The target is the S-adenosylmethionine decarboxylase proenzyme from Chloroflexia. Its binding site runs along a helix, through a loop and into a strand, with small hydrophobic side chains set among several arginines. The binder is a 115-residue nanobody. Every structure and binding effect described here is predicted, and none is measured.

Target sequence: MVDATAPPYAAHGRHLLLTLEGCEPAMLDDLVALEVLVRRAAEATGATVLRQIVHGFAPQGVTALALLAESHASLHTYPEHGAAFWDCFTCGDACDPQRSVAVLVEALRPRHIQRQLVERRLALP

Starting nanobody: QLQLVESGGGLVQAGGSMRLSCAASRNVDFPYVGWHRQAPGKQRELVAKILDDDIKYADSVKGRFTISRDNTKNTVYLQMNSLKVEDTAVYYCAAVSSSDYGLYWGQGTQVTVSS

Here is the predicted structure of the unmutated complex.
């Protein structure tokens, strides 16, 4: 109930970089399903989705972006390789971008993932 | 290192039942768990999955197989009833760990259904 505080995040955050491989190709080219998936995956982190943009490429492949109150999430798919790149940056301590992983694995059915979590914080006092 | 170890496979006659287990080597939560199988000469396919509390099954096993878990034992189960020769495969468990959000696979357990 108290939203009178400063901006919703401090100037630090966690940035998840995720590569998904061996995914179901048909799902990777389904704009409607991917729009829903990106929202669900971002919301799983505790983030609030403000706006989305989804674009399909010829002959295939999708880029989906989500503007979050806490920063952003994005998905880039390569159906021809059964692969996708996901990144999710959330500022502050209220969200955990790693919680998106189970949602993405469940939906995209990768055989393998690579993940890196990068802490981003200011070095100067 | 987190490991998943399947057990409970073996030889069973068609119409029979079998329960597979997948035990995690550490006490950790798994927001995603799933059972997959791979028959000789075929691609690995999903059999059953749990995302948090939402459970889904492949059409070929609905009504015959049940996935469950016991979080106190860090173990996922697959109860397989009314087994058919077509269910013969190596069964693998997969899970996403809440500790590091990695995707882990077990090494598999063989299920052979004889007619």

Numbering is sequential along each chain, without an antibody scheme. The binder's P31 and Y32 in CDR1, K49 and L51 in CDR2, and V96 and Y101 in CDR3 meet the target helix between Q98 and E106. Its D100 and L103, also in CDR3, join framework residues in covering the target's R109 to R115.

The binder's L51 touches target A102, V103 and E106, and its V96 touches target A102 and V105. Its Y101 lies against target Q98 and V101, with a backbone hydrogen bond to target R115. Is a mutant with L to I at position 51, V to L at position 96 and Y to R at position 101 likely to gain or lose affinity? It is predicted to lose a great deal, with no reliable bound arrangement. Arginine may be unwelcome near the target's arginines, but the three effects cannot be separated.

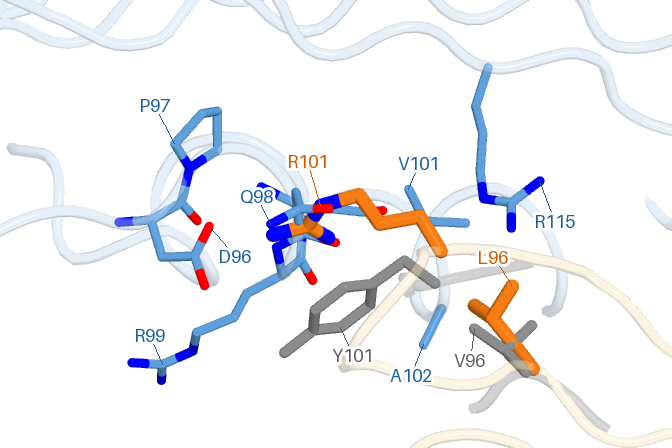
Y to R at position 101 and V to L at position 96, overlaid on the earlier pose near target Q98, V101 and A102, with old side chains gray, new ones orange and target residues blue. Here and below, any dashes link polar atoms that lie close in one sampled model; the discussion ignores those that don't recur across predictions.

The binder's Y32 rests on target A102, V105 and E106. How would Y to L at position 32, L to Q at position 51 and Y to A at position 101 change the interaction? They would greatly weaken it, by prediction, leaving its geometry uncertain. Removing two rings and making a leucine polar plausibly strips packing from the helix.

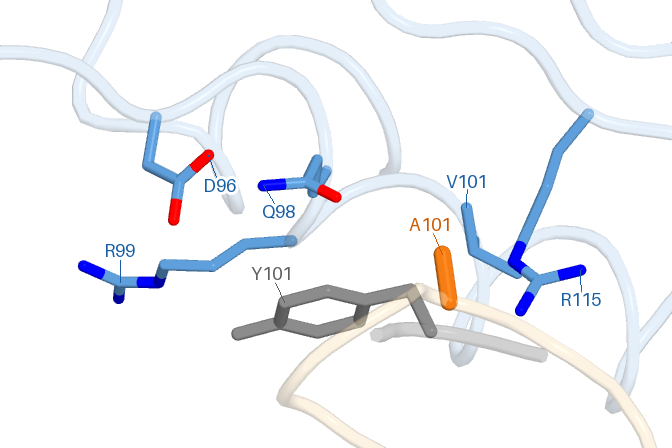
Y to A at position 101, overlaid near target Q98, V101 and R115.

Does Y to D at position 101 alone, replacing the ring beside target Q98 and V101, affect binding? It seems to: computed binding weakens sharply, and no dependable contacts emerge. Even with arginines nearby, a short acid apparently cannot replace the broad surface of tyrosine.

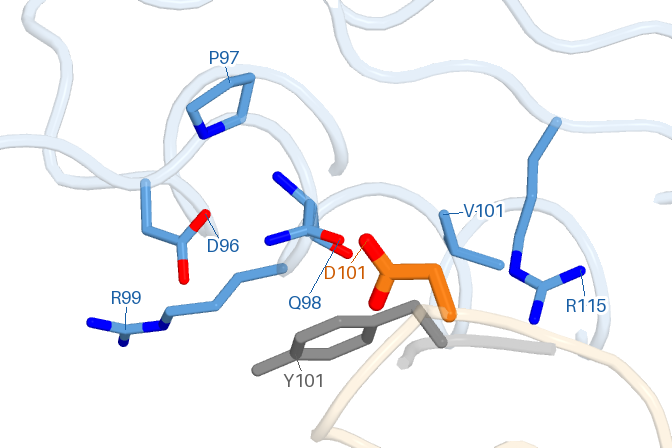
Y to D at position 101, overlaid near target Q98, R99 and R115.

The binder's P31, like its V96, touches target A102. Can a mutant with P to V at position 31, V to I at position 96 and Y to F at position 101 out-bind the start? No, it is predicted to fall far short, without a clear placement. Lost proline rigidity, extra bulk or the missing hydroxyl could each be responsible.

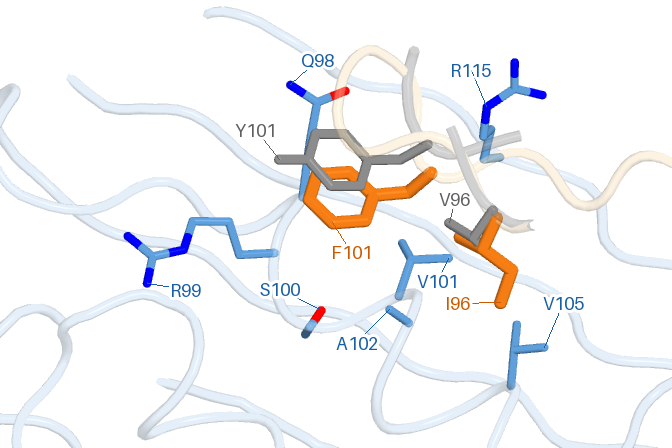
Y to F at position 101 and V to I at position 96, overlaid near target Q98, A102 and V105.

The binder's L103 sits against target P110 and I113. Can L to Y at position 103, together with L to H at position 51 and Y to E at position 101 facing the helix, be regarded as beneficial? No, the set is strongly detrimental in the model, and the complex is poorly defined. All three add polarity, which may disturb hydrophobic packing.

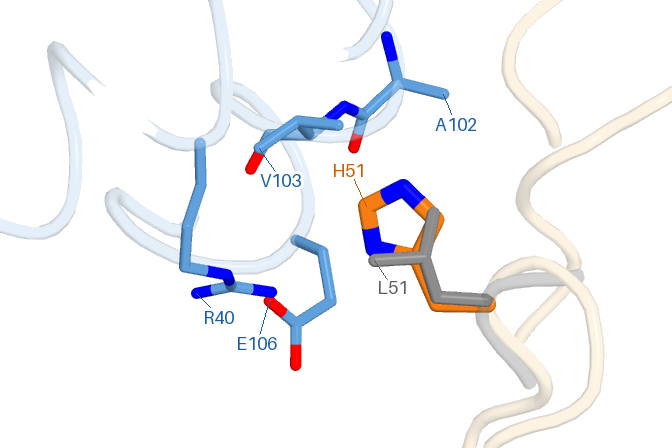
L to H at position 51, overlaid near target A102, V103 and E106.

How does a mutant fare with only Y to V at position 32, where the ring spans target A102, V105 and E106? Its predicted binding is far worse, with no convincing fit. Valine is hydrophobic but probably too short to cover that stretch of helix.

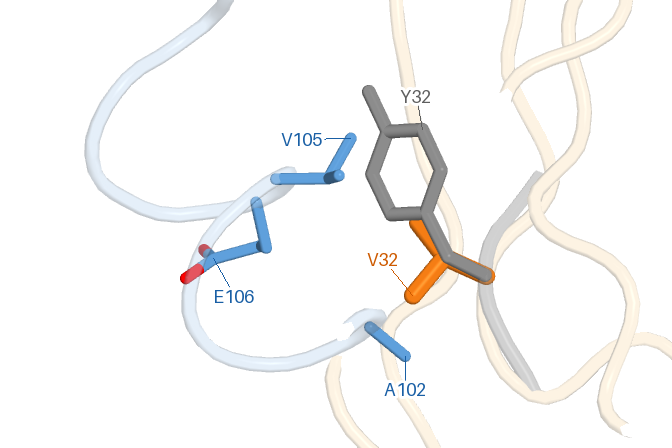
Y to V at position 32, overlaid near target A102, V105 and E106.

The binder's D100 lies against target R115, forming a salt bridge and a backbone hydrogen bond. Is affinity likely to rise or fall with D to E at position 100, plus V to L at position 96 and L to Y at position 103 at two hydrophobic contacts? It is expected to fall steeply, and the new contacts are uncertain. Charge is preserved, but every side chain grows, so crowding is a reasonable guess.

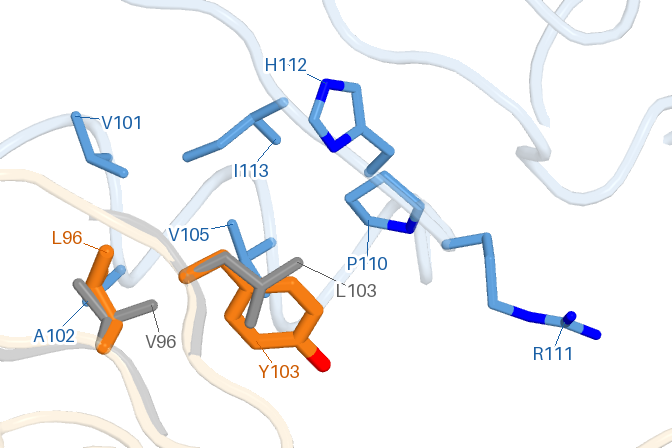
L to Y at position 103 and V to L at position 96, overlaid near target V105, P110 and I113.

In the binder's CDR3, S98 and S99 make no lasting target contact, while G102 just grazes target I113 and R115. What would S to A at position 98, S to D at position 99 and G to D at position 102 do to the interaction? They are predicted to strengthen it, and all three are carried forward in the best design so far.

Their direct contacts do not explain the gain: binder A98 and D99 still have no steady partner, and D102 only brushes the same pair. Added negative charge may suit the arginine-rich site, or the loop may hold its shape better. No single mutation can take the credit.

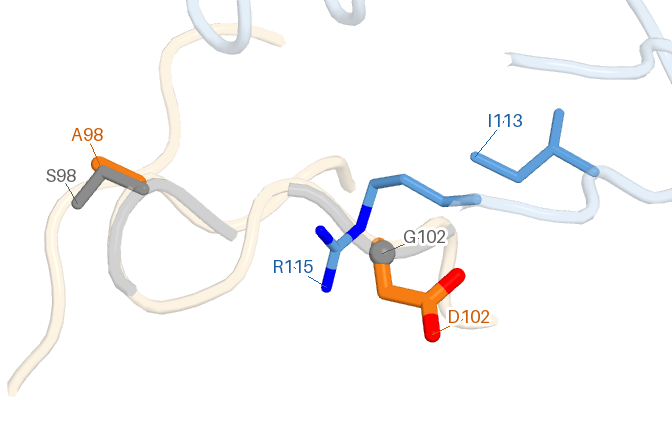
G to D at position 102 and S to A at position 98, with target I113 and R115.

Take that design, with its Y32 and L51 on the helix and its D102 skimming the strand. Do Y to F at position 32, L to F at position 51 and D to L at position 102 affect binding? They seem to: modelled binding weakens greatly, and no trustworthy arrangement appears. A lost hydroxyl, a bulkier side chain and a lost charge are all possible causes.

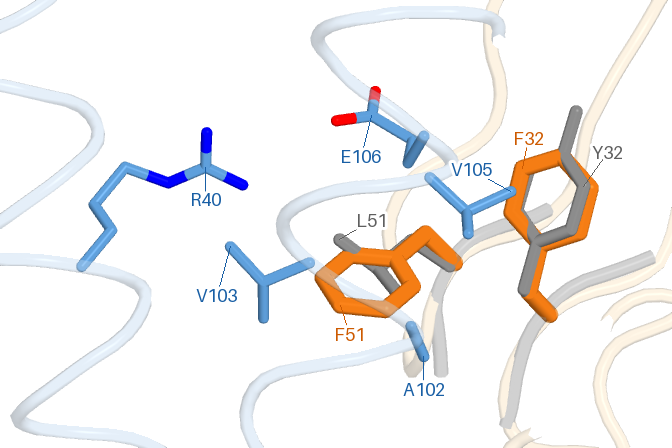
L to F at position 51 and Y to F at position 32, overlaid near target A102, V103 and E106.

Can a mutant with V to W at position 96, the contact with target A102 and V105, out-bind the best design so far? No, it falls far short in the prediction and has no well-defined position. A space that suits valine probably cannot hold an indole ring.

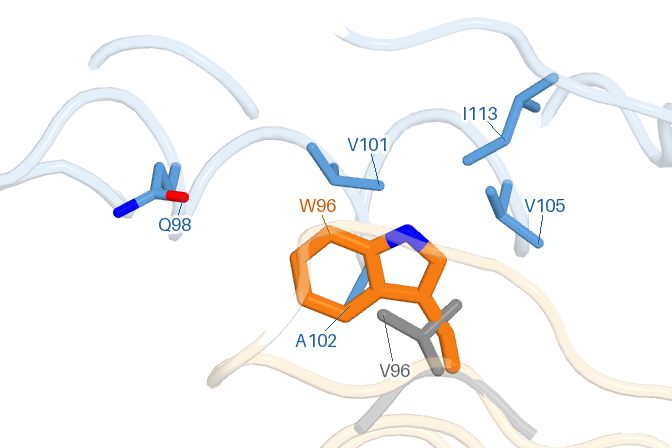
V to W at position 96, overlaid near target V101, A102 and V105.

The binder's Y101 now touches target R99 as well as Q98 and V101, and keeps its backbone bond to target R115. Can Y to Q at position 101 be considered beneficial? No, it is predicted to be highly detrimental, leaving the interface unresolved. A neutral replacement fails as aspartate does, which suggests that losing tyrosine's packing matters whatever the charge.

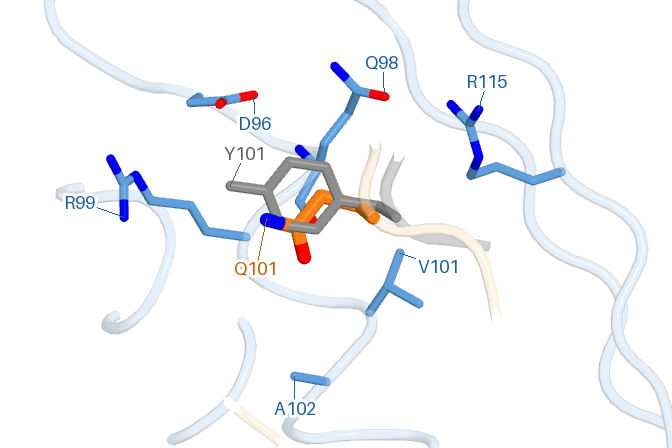
Y to Q at position 101, with target Q98, R99 and V101.

The binder's P31 still meets target A102, its D100 retains only the backbone bond to target R115, and its L103 touches target V105, P110 and I113. How does a mutant with P to L at position 31, D to I at position 100 and L to H at position 103 compare? It fares far worse in the model, which cannot place it reliably. Altered loop shape, lost negative charge or poorer hydrophobic contact might contribute.

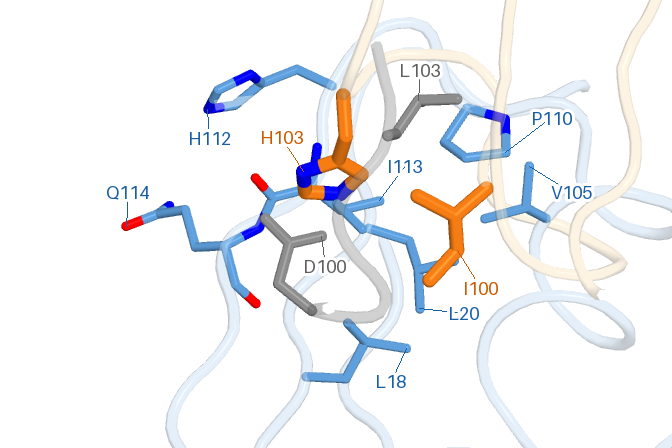
L to H at position 103 and D to I at position 100, overlaid near target V105, P110 and I113.

The binder's D102 has only glancing contact with target I113 and R115. Is D to P at position 102 likely to raise or lower affinity? Predicted affinity drops sharply, with no credible bound geometry. Proline removes a charge and restricts the backbone, either of which could unsettle the neighboring CDR3 contacts.

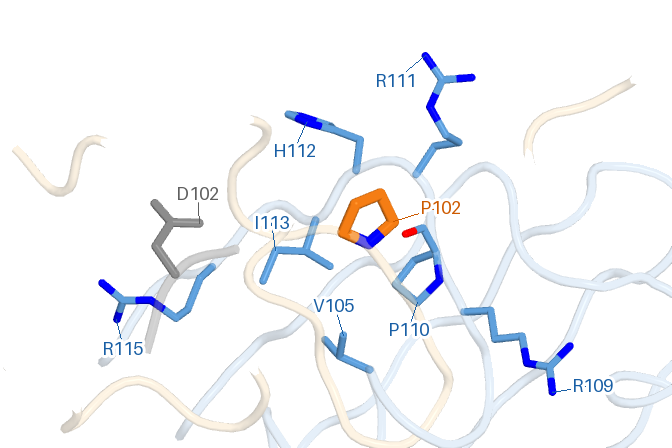
D to P at position 102, overlaid near target I113 and R115.

The binder's K49 lies against target E106, forms a salt bridge with it and hydrogen bonds to its backbone, while sitting close to the positive target R109. How would K to F at position 49 change the interaction? It is predicted to strengthen it greatly, and this mutant becomes the best design so far.

Binder F49 still rests against target E106, although both polar bonds are gone. The likely explanation is that the ring supplies packing without repelling target R109. A salt bridge can be worth less than it looks, since its charges must shed water to pair up.

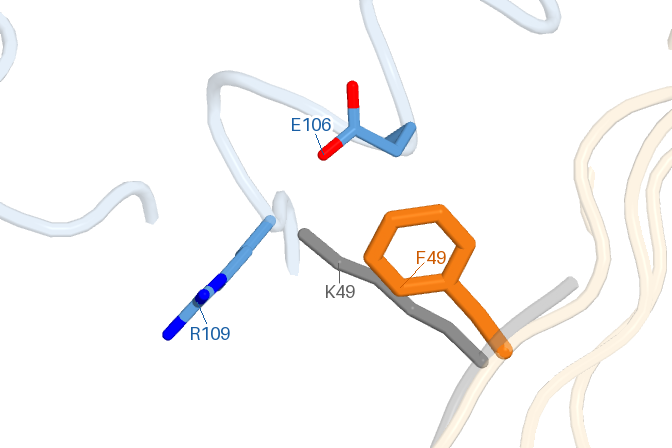
K to F at position 49, with target E106 and R109.

With F49 in place, the binder's Y32 still covers target A102, V105 and E106. Does Y to T at position 32 affect binding? Apparently so: computed binding is much weaker, and its contacts cannot be assigned. Threonine offers a hydroxyl but, like valine, probably lacks the reach of the ring.

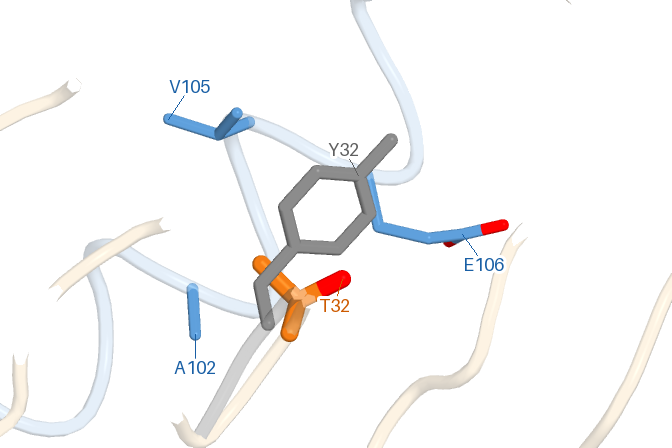
Y to T at position 32, with target A102, V105 and E106.

The binder's F49 and V96 press on the helix, while its D102 borders the strand. Can F to K at position 49, V to I at position 96 and D to G at position 102 beat the best design so far? No, predicted binding falls far short, with no settled placement. Two mutations restore starting residues and plausibly undo earlier gains, though isoleucine may add a cost of its own.

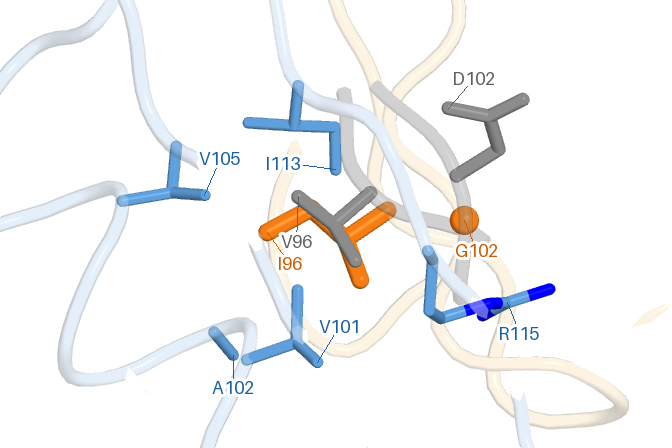
V to I at position 96 and D to G at position 102, with target V105, I113 and R115.

Can D to V at position 102, at the light contact with target I113 and R115, be counted as beneficial? No, it is predicted to be very detrimental. The nanobody sits differently, and its V102 has no persistent target contact. As with proline, lost charge or changed backbone preferences may be the cause.

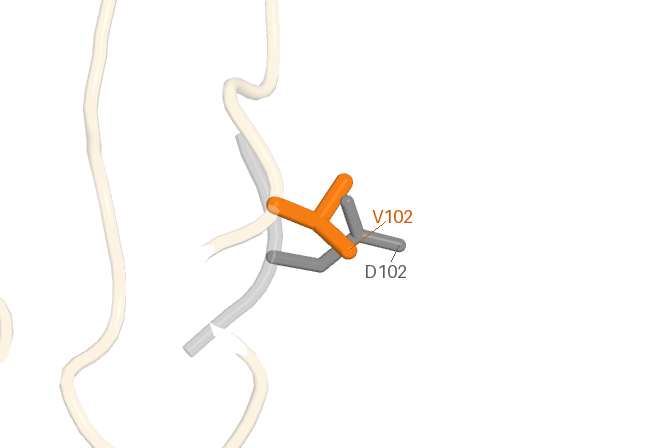
D to V at position 102, with the old binder laid onto the new pose.

How does a mutant with V to F at position 96, facing target A102 and V105, fare against the best design so far? Its modelled binding is far worse, and no reliable complex emerges. Together with the tryptophan result, this suggests too little room for an aromatic side chain.

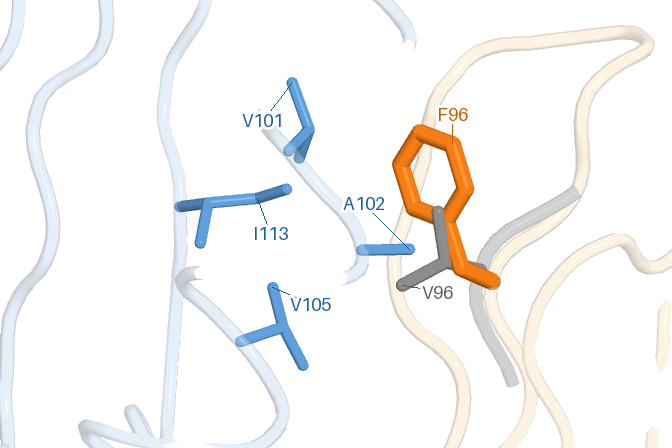
V to F at position 96, with target V101, A102 and V105.

The best design overall carries K to F at position 49, S to A at position 98, S to D at position 99 and G to D at position 102. It is predicted to bind far better than the start, with a confidently modelled interface.

Final sequence: QLQLVESGGGLVQAGGSMRLSCAASRNVDFPYVGWHRQAPGKQRELVAFILDDDIKYADSVKGRFTISRDNTKNTVYLQMNSLKVEDTAVYYCAAVSADDYDLYWGQGTQVTVSS

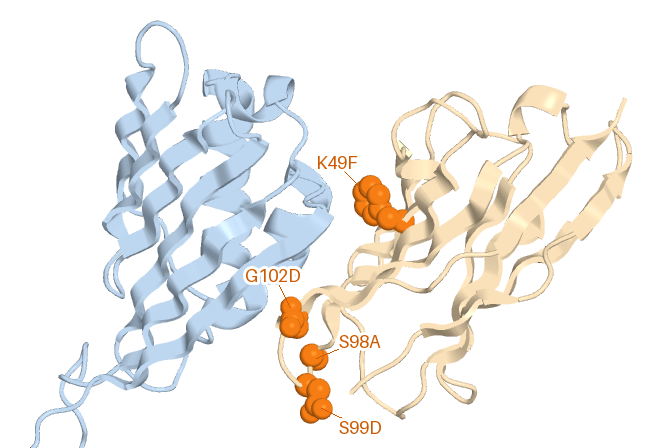
The final complex, with the target pale blue, the binder pale orange and the side chains that differ from the start as orange spheres.

What does this target want from a binder? The predictions favor close packing along its helix: tyrosines at binder positions 32 and 101, a compact valine at 96, and phenylalanine over lysine at 49, near target E106 and R109. Binder P31 and L51 also cover the helix, and L103 meets target P110 and I113, though these three are only ever mutated alongside others. Hydrogen bonds involving the backbone join binder D100 to target R115 and binder W105 to target R111.

The predictions also favor a more acidic CDR3, with A98, D99 and D102 taken as a set. They argue against aromatic bulk at binder position 96, smaller replacements for either tyrosine, and proline or valine at 102, a position that matters even though it scarcely meets the target.